# Fitting an antibody Fv to a peptidase A2 domain-containing protein

A lysine projects from a helix of the target and, in the starting model, meets two acidic side chains of the binder at once. The target is a peptidase A2 domain-containing protein from the Microgenomates group, and the binder is an antibody Fv.

Target sequence: MIYLSGNHPFLRLKINLPKDRWKTIECLIDTGFSGGVSLPQKFRKYFFEDKFVETRFALADGSEIITDATYTKVEYNRKLKDVTIVFIGNSGCLVGVEFLNHMKFCFDFEERKVSLE

Starting Fv: VH: DVQLQESGPSLVKPSQTLSLTCSVTGDSNRNGPWSWIRKFPGNRLEYMGYVSSLGRTEYNPSLKSRISITRDTSKNQYYLDLNSVTTEDTATYYCANLRRGYWGQGTLVTVSA VL: DIVLTQSPATLSVTPGNSVSLSCRASQSIDEVLHWYQQKSHESPRLLIKYADARVSGIPSRFRGRGRGTRFRLSINSVETEDFGMYFCQQESSQPWTFGGGTKLEIK

Binder residues carry the prefix HC (heavy chain) or LC (light chain), and all others belong to the target. Numbering is sequential along each chain. Every structure, and every gain or loss in binding, is a computational estimate rather than a measurement.

The lysine is Lys45, and its salt-bridge partners are LC Glu31 and LC Asp52. Nearby, LC Tyr50 lies against Arg44, Lys45 and Glu49, while CDR-H2 meets the strands bearing Glu54 and Ile66. Each mutant is made from the parent, meaning the best design so far.

## 1. LC D30N and LC D52T

With LC D30N and LC D52T, predicted binding weakens. In the parent, LC Asp30 only grazes Lys42 and Asn90, but LC Asp52 forms a salt bridge with Lys45. The mutant cannot be placed reliably. Removing two negative charges near lysines is a plausible cause, though their effects cannot be separated.

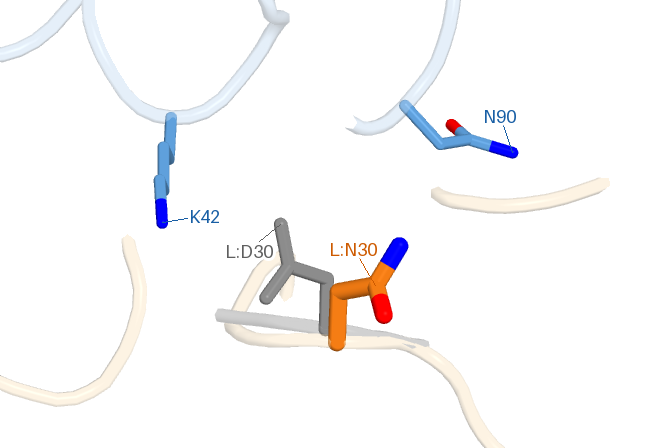
LC D30N is overlaid on the parent's pose near Lys42 and Asn90, with the old side chain gray, the new one orange and target residues blue. The close-ups each come from a single predicted structure, whose polar contacts are dashed; only those that persist from model to model count as bonds in the text.

## 2. LC E91D

The LC E91D mutant is predicted to bind better than the parent, and replaces it. In CDR-L3, LC Glu91 has no lasting target contact, whereas the aspartate just reaches Gln41. LC Tyr50 also stops resting against Glu49. The shorter acid may fit more easily, but these contacts hardly explain the gain.

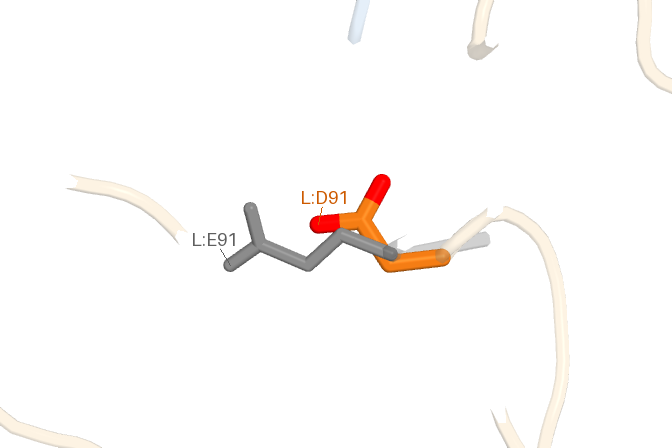
LC E91D is shown, with no target residue near enough to draw.

## 3. HC S53R and LC Y50L

Carrying HC S53R and LC Y50L, the binder is severely impaired in predicted binding. The parent's HC Ser53 hydrogen-bonds to Glu54 through backbone and side chain. LC Tyr50 covers Gln41, Lys42, Arg44 and Lys45 and hydrogen-bonds to Arg44. No dependable complex emerges for the mutant; arginine may crowd the strand, and leucine lacks tyrosine's flat ring and hydroxyl.

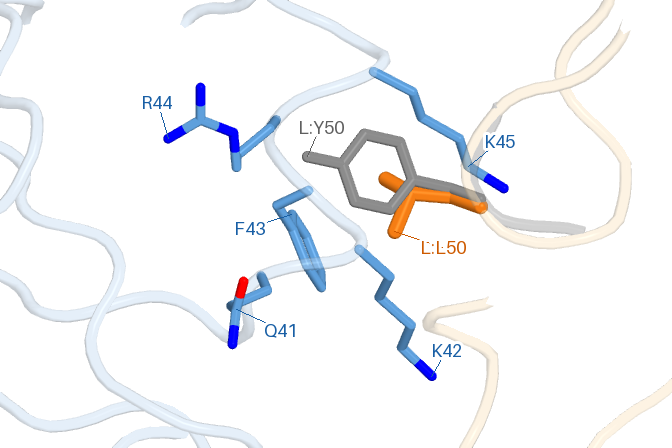
LC Y50L is overlaid on the parent's pose beside target residues Gln41 through Lys45.

## 4. LC A53D

Consider LC A53D. Relative to the parent, predicted affinity is greatly lowered, and the binding geometry becomes uncertain. LC Ala53, in CDR-L2, rests against Lys45. An acid beside a lysine looks attractive, but a carboxylate is larger than a methyl group and costly to strip of water. It may also repel neighbouring LC Asp52.

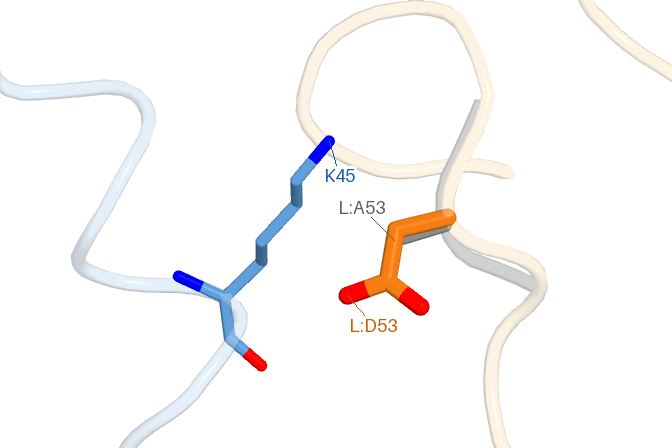
LC A53D is overlaid on the parent's pose beside Lys45.

## 5. HC S53T and LC Y50R

With HC S53T and LC Y50R, modelled binding weakens sharply, leaving no trustworthy pose. Threonine keeps a hydroxyl where HC Ser53 bonds to Glu54, but adds a branch. Arginine replaces the LC Tyr50 ring with a positive charge beside Lys42, Arg44 and Lys45. Repulsion is plausible, although either mutation could be responsible.

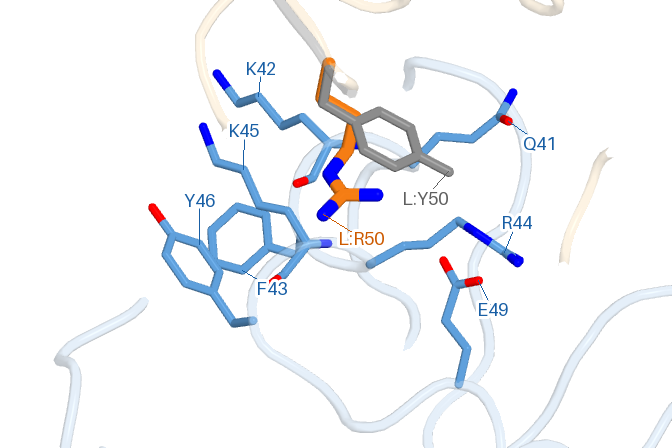
LC Y50R is overlaid on the parent's pose among residues including Lys42, Arg44, Lys45 and Glu49.

## 6. HC P33Y and LC S92T

The mutant with HC P33Y and LC S92T is computed to bind better, and both mutations are carried forward. In CDR-H1, HC Pro33 only brushes Glu54, while the tyrosine lies against Asp68 and hydrogen-bonds to it. LC Thr92 trades the serine's hydrogen bond to Asn90 for a backbone bond to Gln41.

HC Ser52 and HC Leu54 also gain hydrogen bonds to Glu54, although HC Arg99 loses its salt bridge with Asp68. The tyrosine's reach may help, but neither mutation is tested alone.

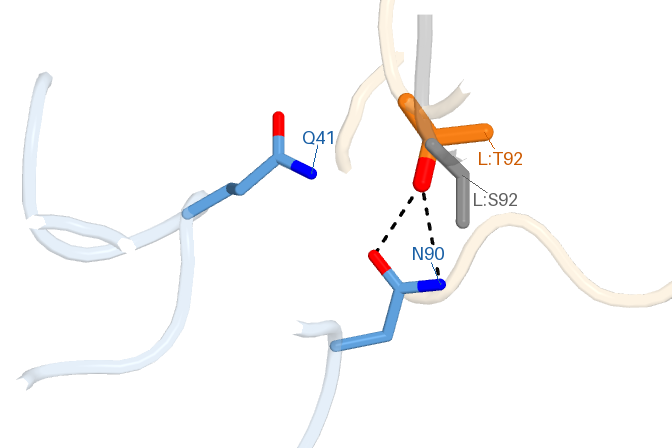
LC S92T is shown with Gln41 and Asn90.

## 7. LC E31Q and LC D91T

Carrying LC E31Q and LC D91T, the binder is expected to bind less well than the parent. LC Glu31 forms salt bridges with Lys42 and Lys45, whereas neutral glutamine hydrogen-bonds to Lys19 in a shifted pose. LC Thr91 loses the aspartate's light touch on Gln41, and HC Tyr33 no longer lies against Asp68. The two acids may help hold the Fv in register.

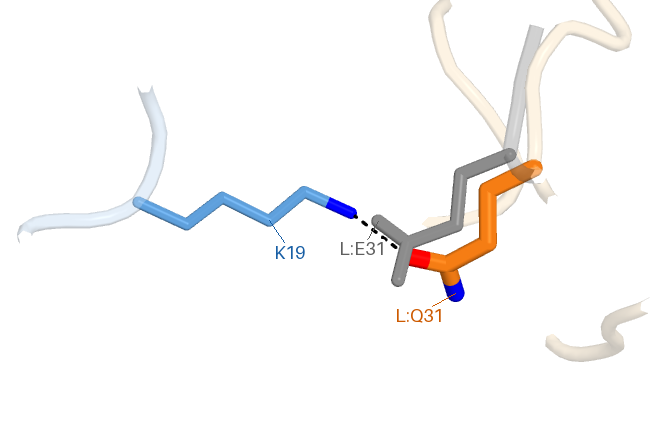
LC E31Q is shown with Lys19, the parent overlaid on the mutant's pose.

## 8. HC R56K

Consider HC R56K. Predicted affinity is raised, and this mutant becomes the parent. Both side chains at this CDR-H2 position lie against Ile66 and hydrogen-bond to its backbone, so local contacts do not explain the gain. Elsewhere, the backbone bond to Gln41 passes from LC Thr92 to LC Asp91, and LC Tyr50 loses a hydrogen bond to Glu49.

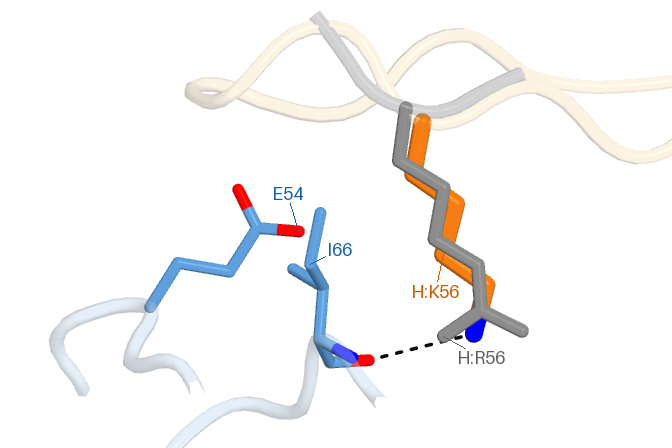
HC R56K is shown with Glu54 and Ile66.

## 9. HC S52M and LC S93K

With HC S52M and LC S93K, predicted binding improves, and both are kept. HC Met52 exchanges the serine's hydrogen bond to Glu54 for packing against Glu54 and Thr67. New hydrogen bonds join HC Asn31 to the Glu49 backbone and the HC Gly32 backbone to Glu54. LC position 93 has no steady contact before or after. Flexible methionine may fit the strand surface well, but a contribution from the lysine cannot be excluded.

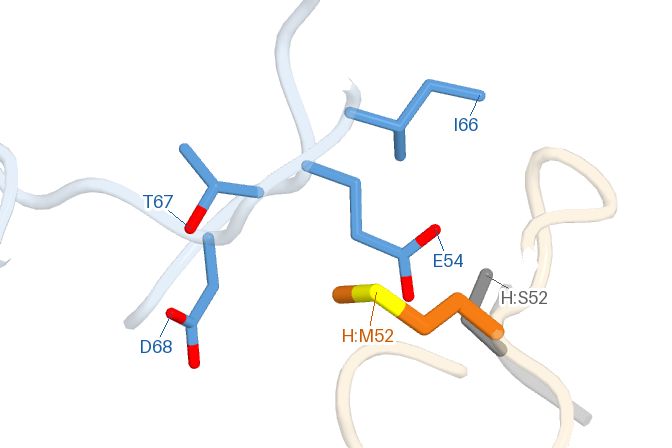
HC S52M is shown with Glu54, Ile66, Thr67 and Asp68.

## 10. LC Y50K and LC T92S

The mutant with LC Y50K and LC T92S is predicted to bind far worse than the parent. The Fv moves: LC Lys50 leaves the tyrosine's seat to lie against Tyr46, Phe47 and Phe48, and LC Ser92 bonds to Lys45 where threonine only grazed Gln41. CDR-H1 loses hydrogen bonds to Glu49, Asp50 and Glu54. Losing the ring may unseat the binder, as mutants 3 and 5 also suggest, though each includes a second mutation.

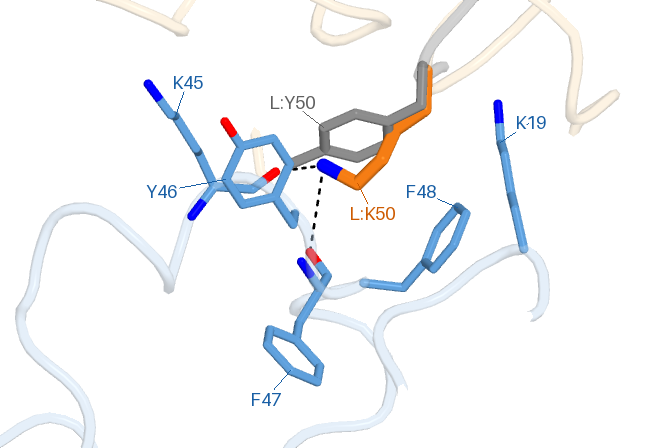
LC Y50K is shown with Lys19 and Lys45 through Phe48, the parent overlaid on the mutant's pose.

## 11. HC R99Y and LC D91E

Carrying HC R99Y and LC D91E, the binder is greatly impaired in computed binding and finds no reliable pose. In CDR-H3, HC Arg99 lies against Arg44 despite their like charges, so tyrosine might seem a relief. However, the second mutation alters LC Asp91, which now bonds to Gln41 through backbone and side chain. The pair cannot show what tyrosine does alone.

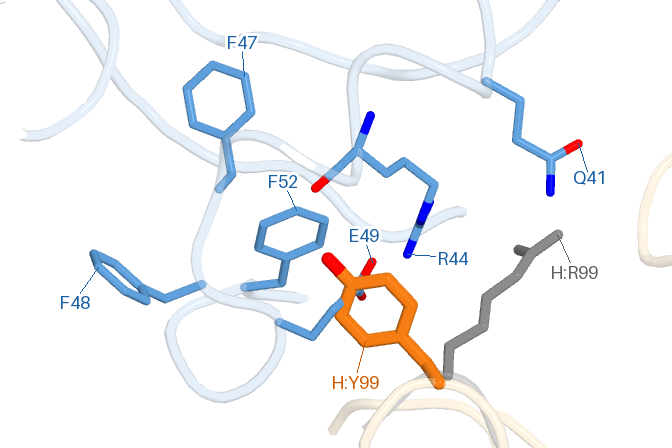
HC R99Y is overlaid on the parent's pose near residues including Gln41, Arg44, Glu49 and Phe52.

## 12. HC M52L and LC D30Q

Consider HC M52L with LC D30Q. Relative to the parent, predicted affinity is much lower. Branched leucine keeps methionine's contact with Glu54 but touches Ile66 instead of Thr67. LC Gln30 gives up the aspartate's salt bridge with Lys42 for a hydrogen bond to the Asn90 backbone. Altered packing, lost charge or both may account for the drop.

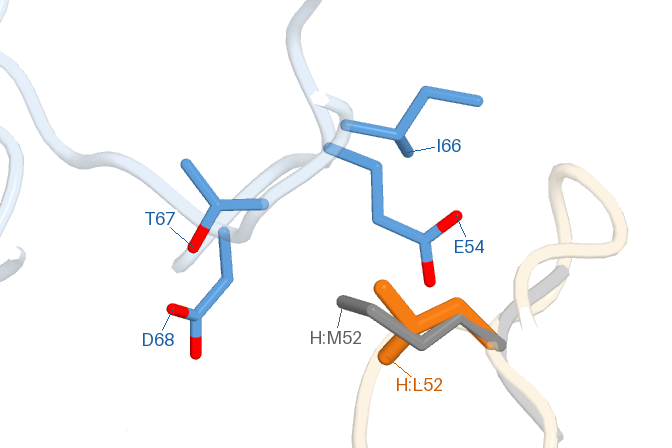
HC M52L is shown with Glu54, Ile66, Thr67 and Asp68.

## 13. HC R100E and LC E31P

With HC R100E and LC E31P, predicted binding falls steeply, and the complex cannot be modelled with confidence. HC Arg100 lies against Glu49 and forms a salt bridge with Asp50, so glutamate would face two like charges. Proline removes the LC Glu31 charge that pairs with Lys42 and Lys45, and may distort CDR-L1.

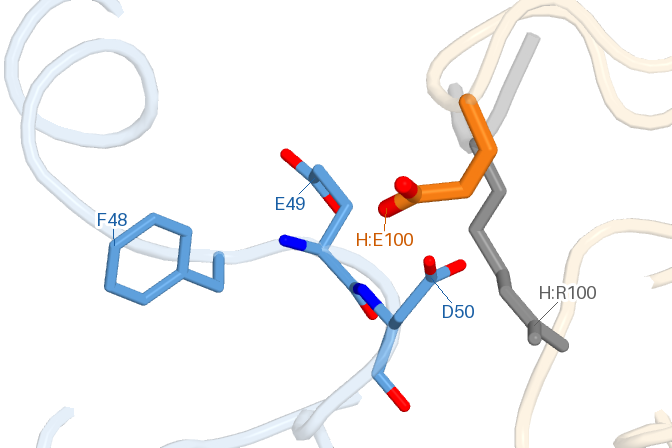
HC R100E is overlaid on the parent's pose beside Phe48, Glu49 and Asp50.

## 14. LC D91E

The LC D91E mutant is computed to bind far worse than the parent. Glutamate keeps the backbone hydrogen bond to Gln41 but loses the side-chain bond, and HC Tyr102 stops packing against Asp50. The charge is unchanged, so the extra methylene probably misplaces the carboxylate. This agrees with mutant 2 and could suffice to explain mutant 11.

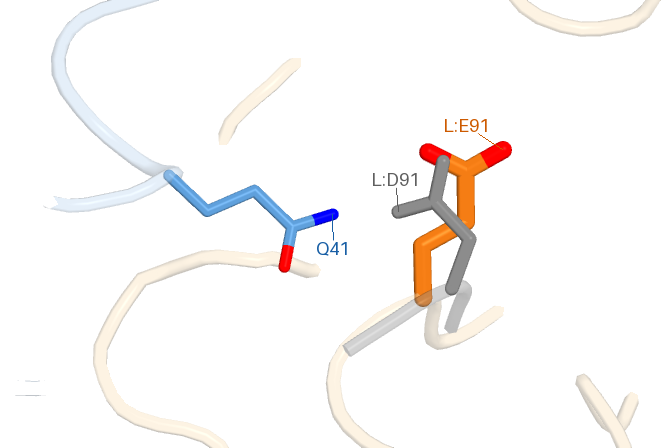
LC D91E is shown with Gln41.

## 15. LC D91Y

Carrying LC D91Y, the binder is strongly impaired in predicted binding. Both of the aspartate's hydrogen bonds to Gln41 vanish, and tyrosine finds no steady partner. LC Val32 also loses its packing against Gln41. As with glutamate, a larger side chain seems unable to reproduce aspartate's geometry.

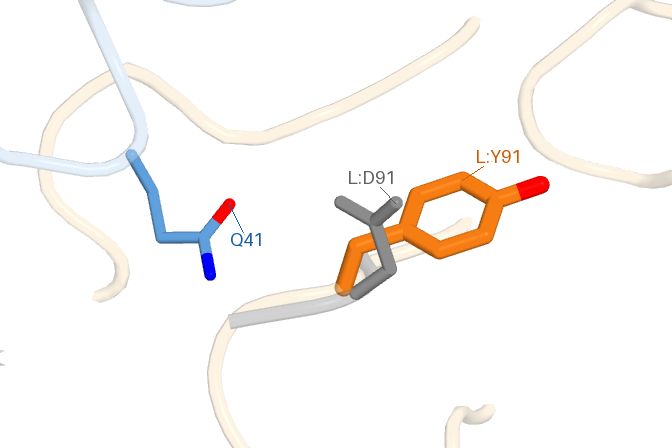
LC D91Y is shown with Gln41.

## 16. LC D52E

Consider LC D52E. Relative to the parent, modelled affinity is lowered. LC Asp52 pairs with Lys45, but the longer glutamate makes no lasting target contact. HC Arg100 and HC Tyr102 also lose packing against Asp50. The salt bridge appears to depend on reach as well as charge.

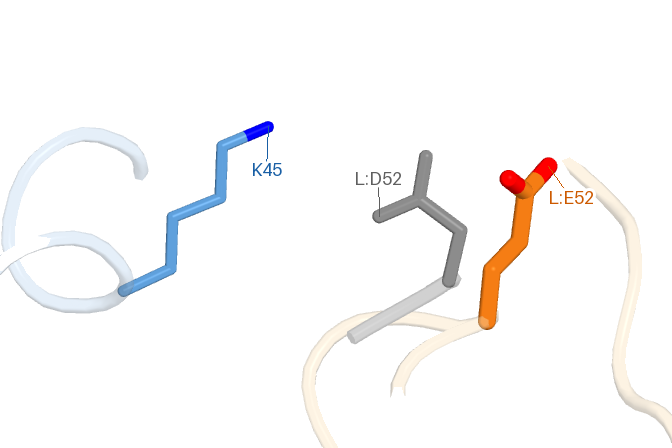
LC D52E is shown with Lys45.

## 17. HC R100A and LC T92S

With HC R100A and LC T92S, predicted binding weakens. Alanine loses the arginine's salt bridge with Asp50 and only skims Glu49. At LC position 92, serine brushes Gln41 much as threonine does. The missing salt bridge is the likelier cause, though it is not tested alone.

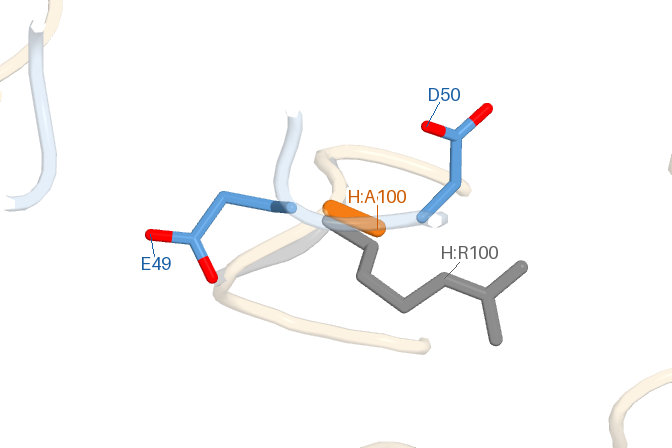
HC R100A is shown with Glu49 and Asp50.

## What the target asks of a binder

The best design is mutant 9, which is predicted to bind far better than the starting Fv, with a confidently modelled interface. It carries HC P33Y, HC S52M, HC R56K, LC E91D, LC S92T and LC S93K.

Final Fv: VH: DVQLQESGPSLVKPSQTLSLTCSVTGDSNRNGYWSWIRKFPGNRLEYMGYVMSLGKTEYNPSLKSRISITRDTSKNQYYLDLNSVTTEDTATYYCANLRRGYWGQGTLVTVSA VL: DIVLTQSPATLSVTPGNSVSLSCRASQSIDEVLHWYQQKSHESPRLLIKYADARVSGIPSRFRGRGRGTRFRLSINSVETEDFGMYFCQQDTKQPWTFGGGTKLEIK

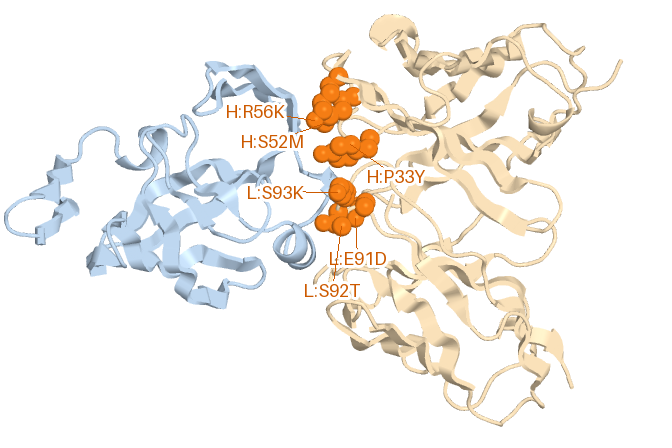
The final complex is shown with the target pale blue, the binder pale orange and side chains that differ from the start as orange spheres.

On the basic helix, the predictions favor precisely placed acids: LC Asp30, LC Glu31 and LC Asp52 for Lys42 and Lys45, and short LC Asp91 for Gln41. They also favor small LC Ala53 against Lys45 and, on the evidence of paired mutations, the ring of LC Tyr50 across the helix.

On the acidic side, they favor positive HC Arg100 at Glu49 and Asp50, small polar HC Ser53 at Glu54, flexible HC Met52 over Glu54 and Thr67, hydrogen-bonding HC Tyr33 at Asp68, and HC Lys56 at Ile66. Of these, only the lysine is tested alone.

The predictions argue against neutralizing the LC acids, enlarging LC Asp52 or LC Asp91, replacing LC Tyr50 with an aliphatic or basic residue, removing the positive charge of HC Arg100, or adding an acid at LC position 53. Complementary charge appears to help only where the side chain also fits.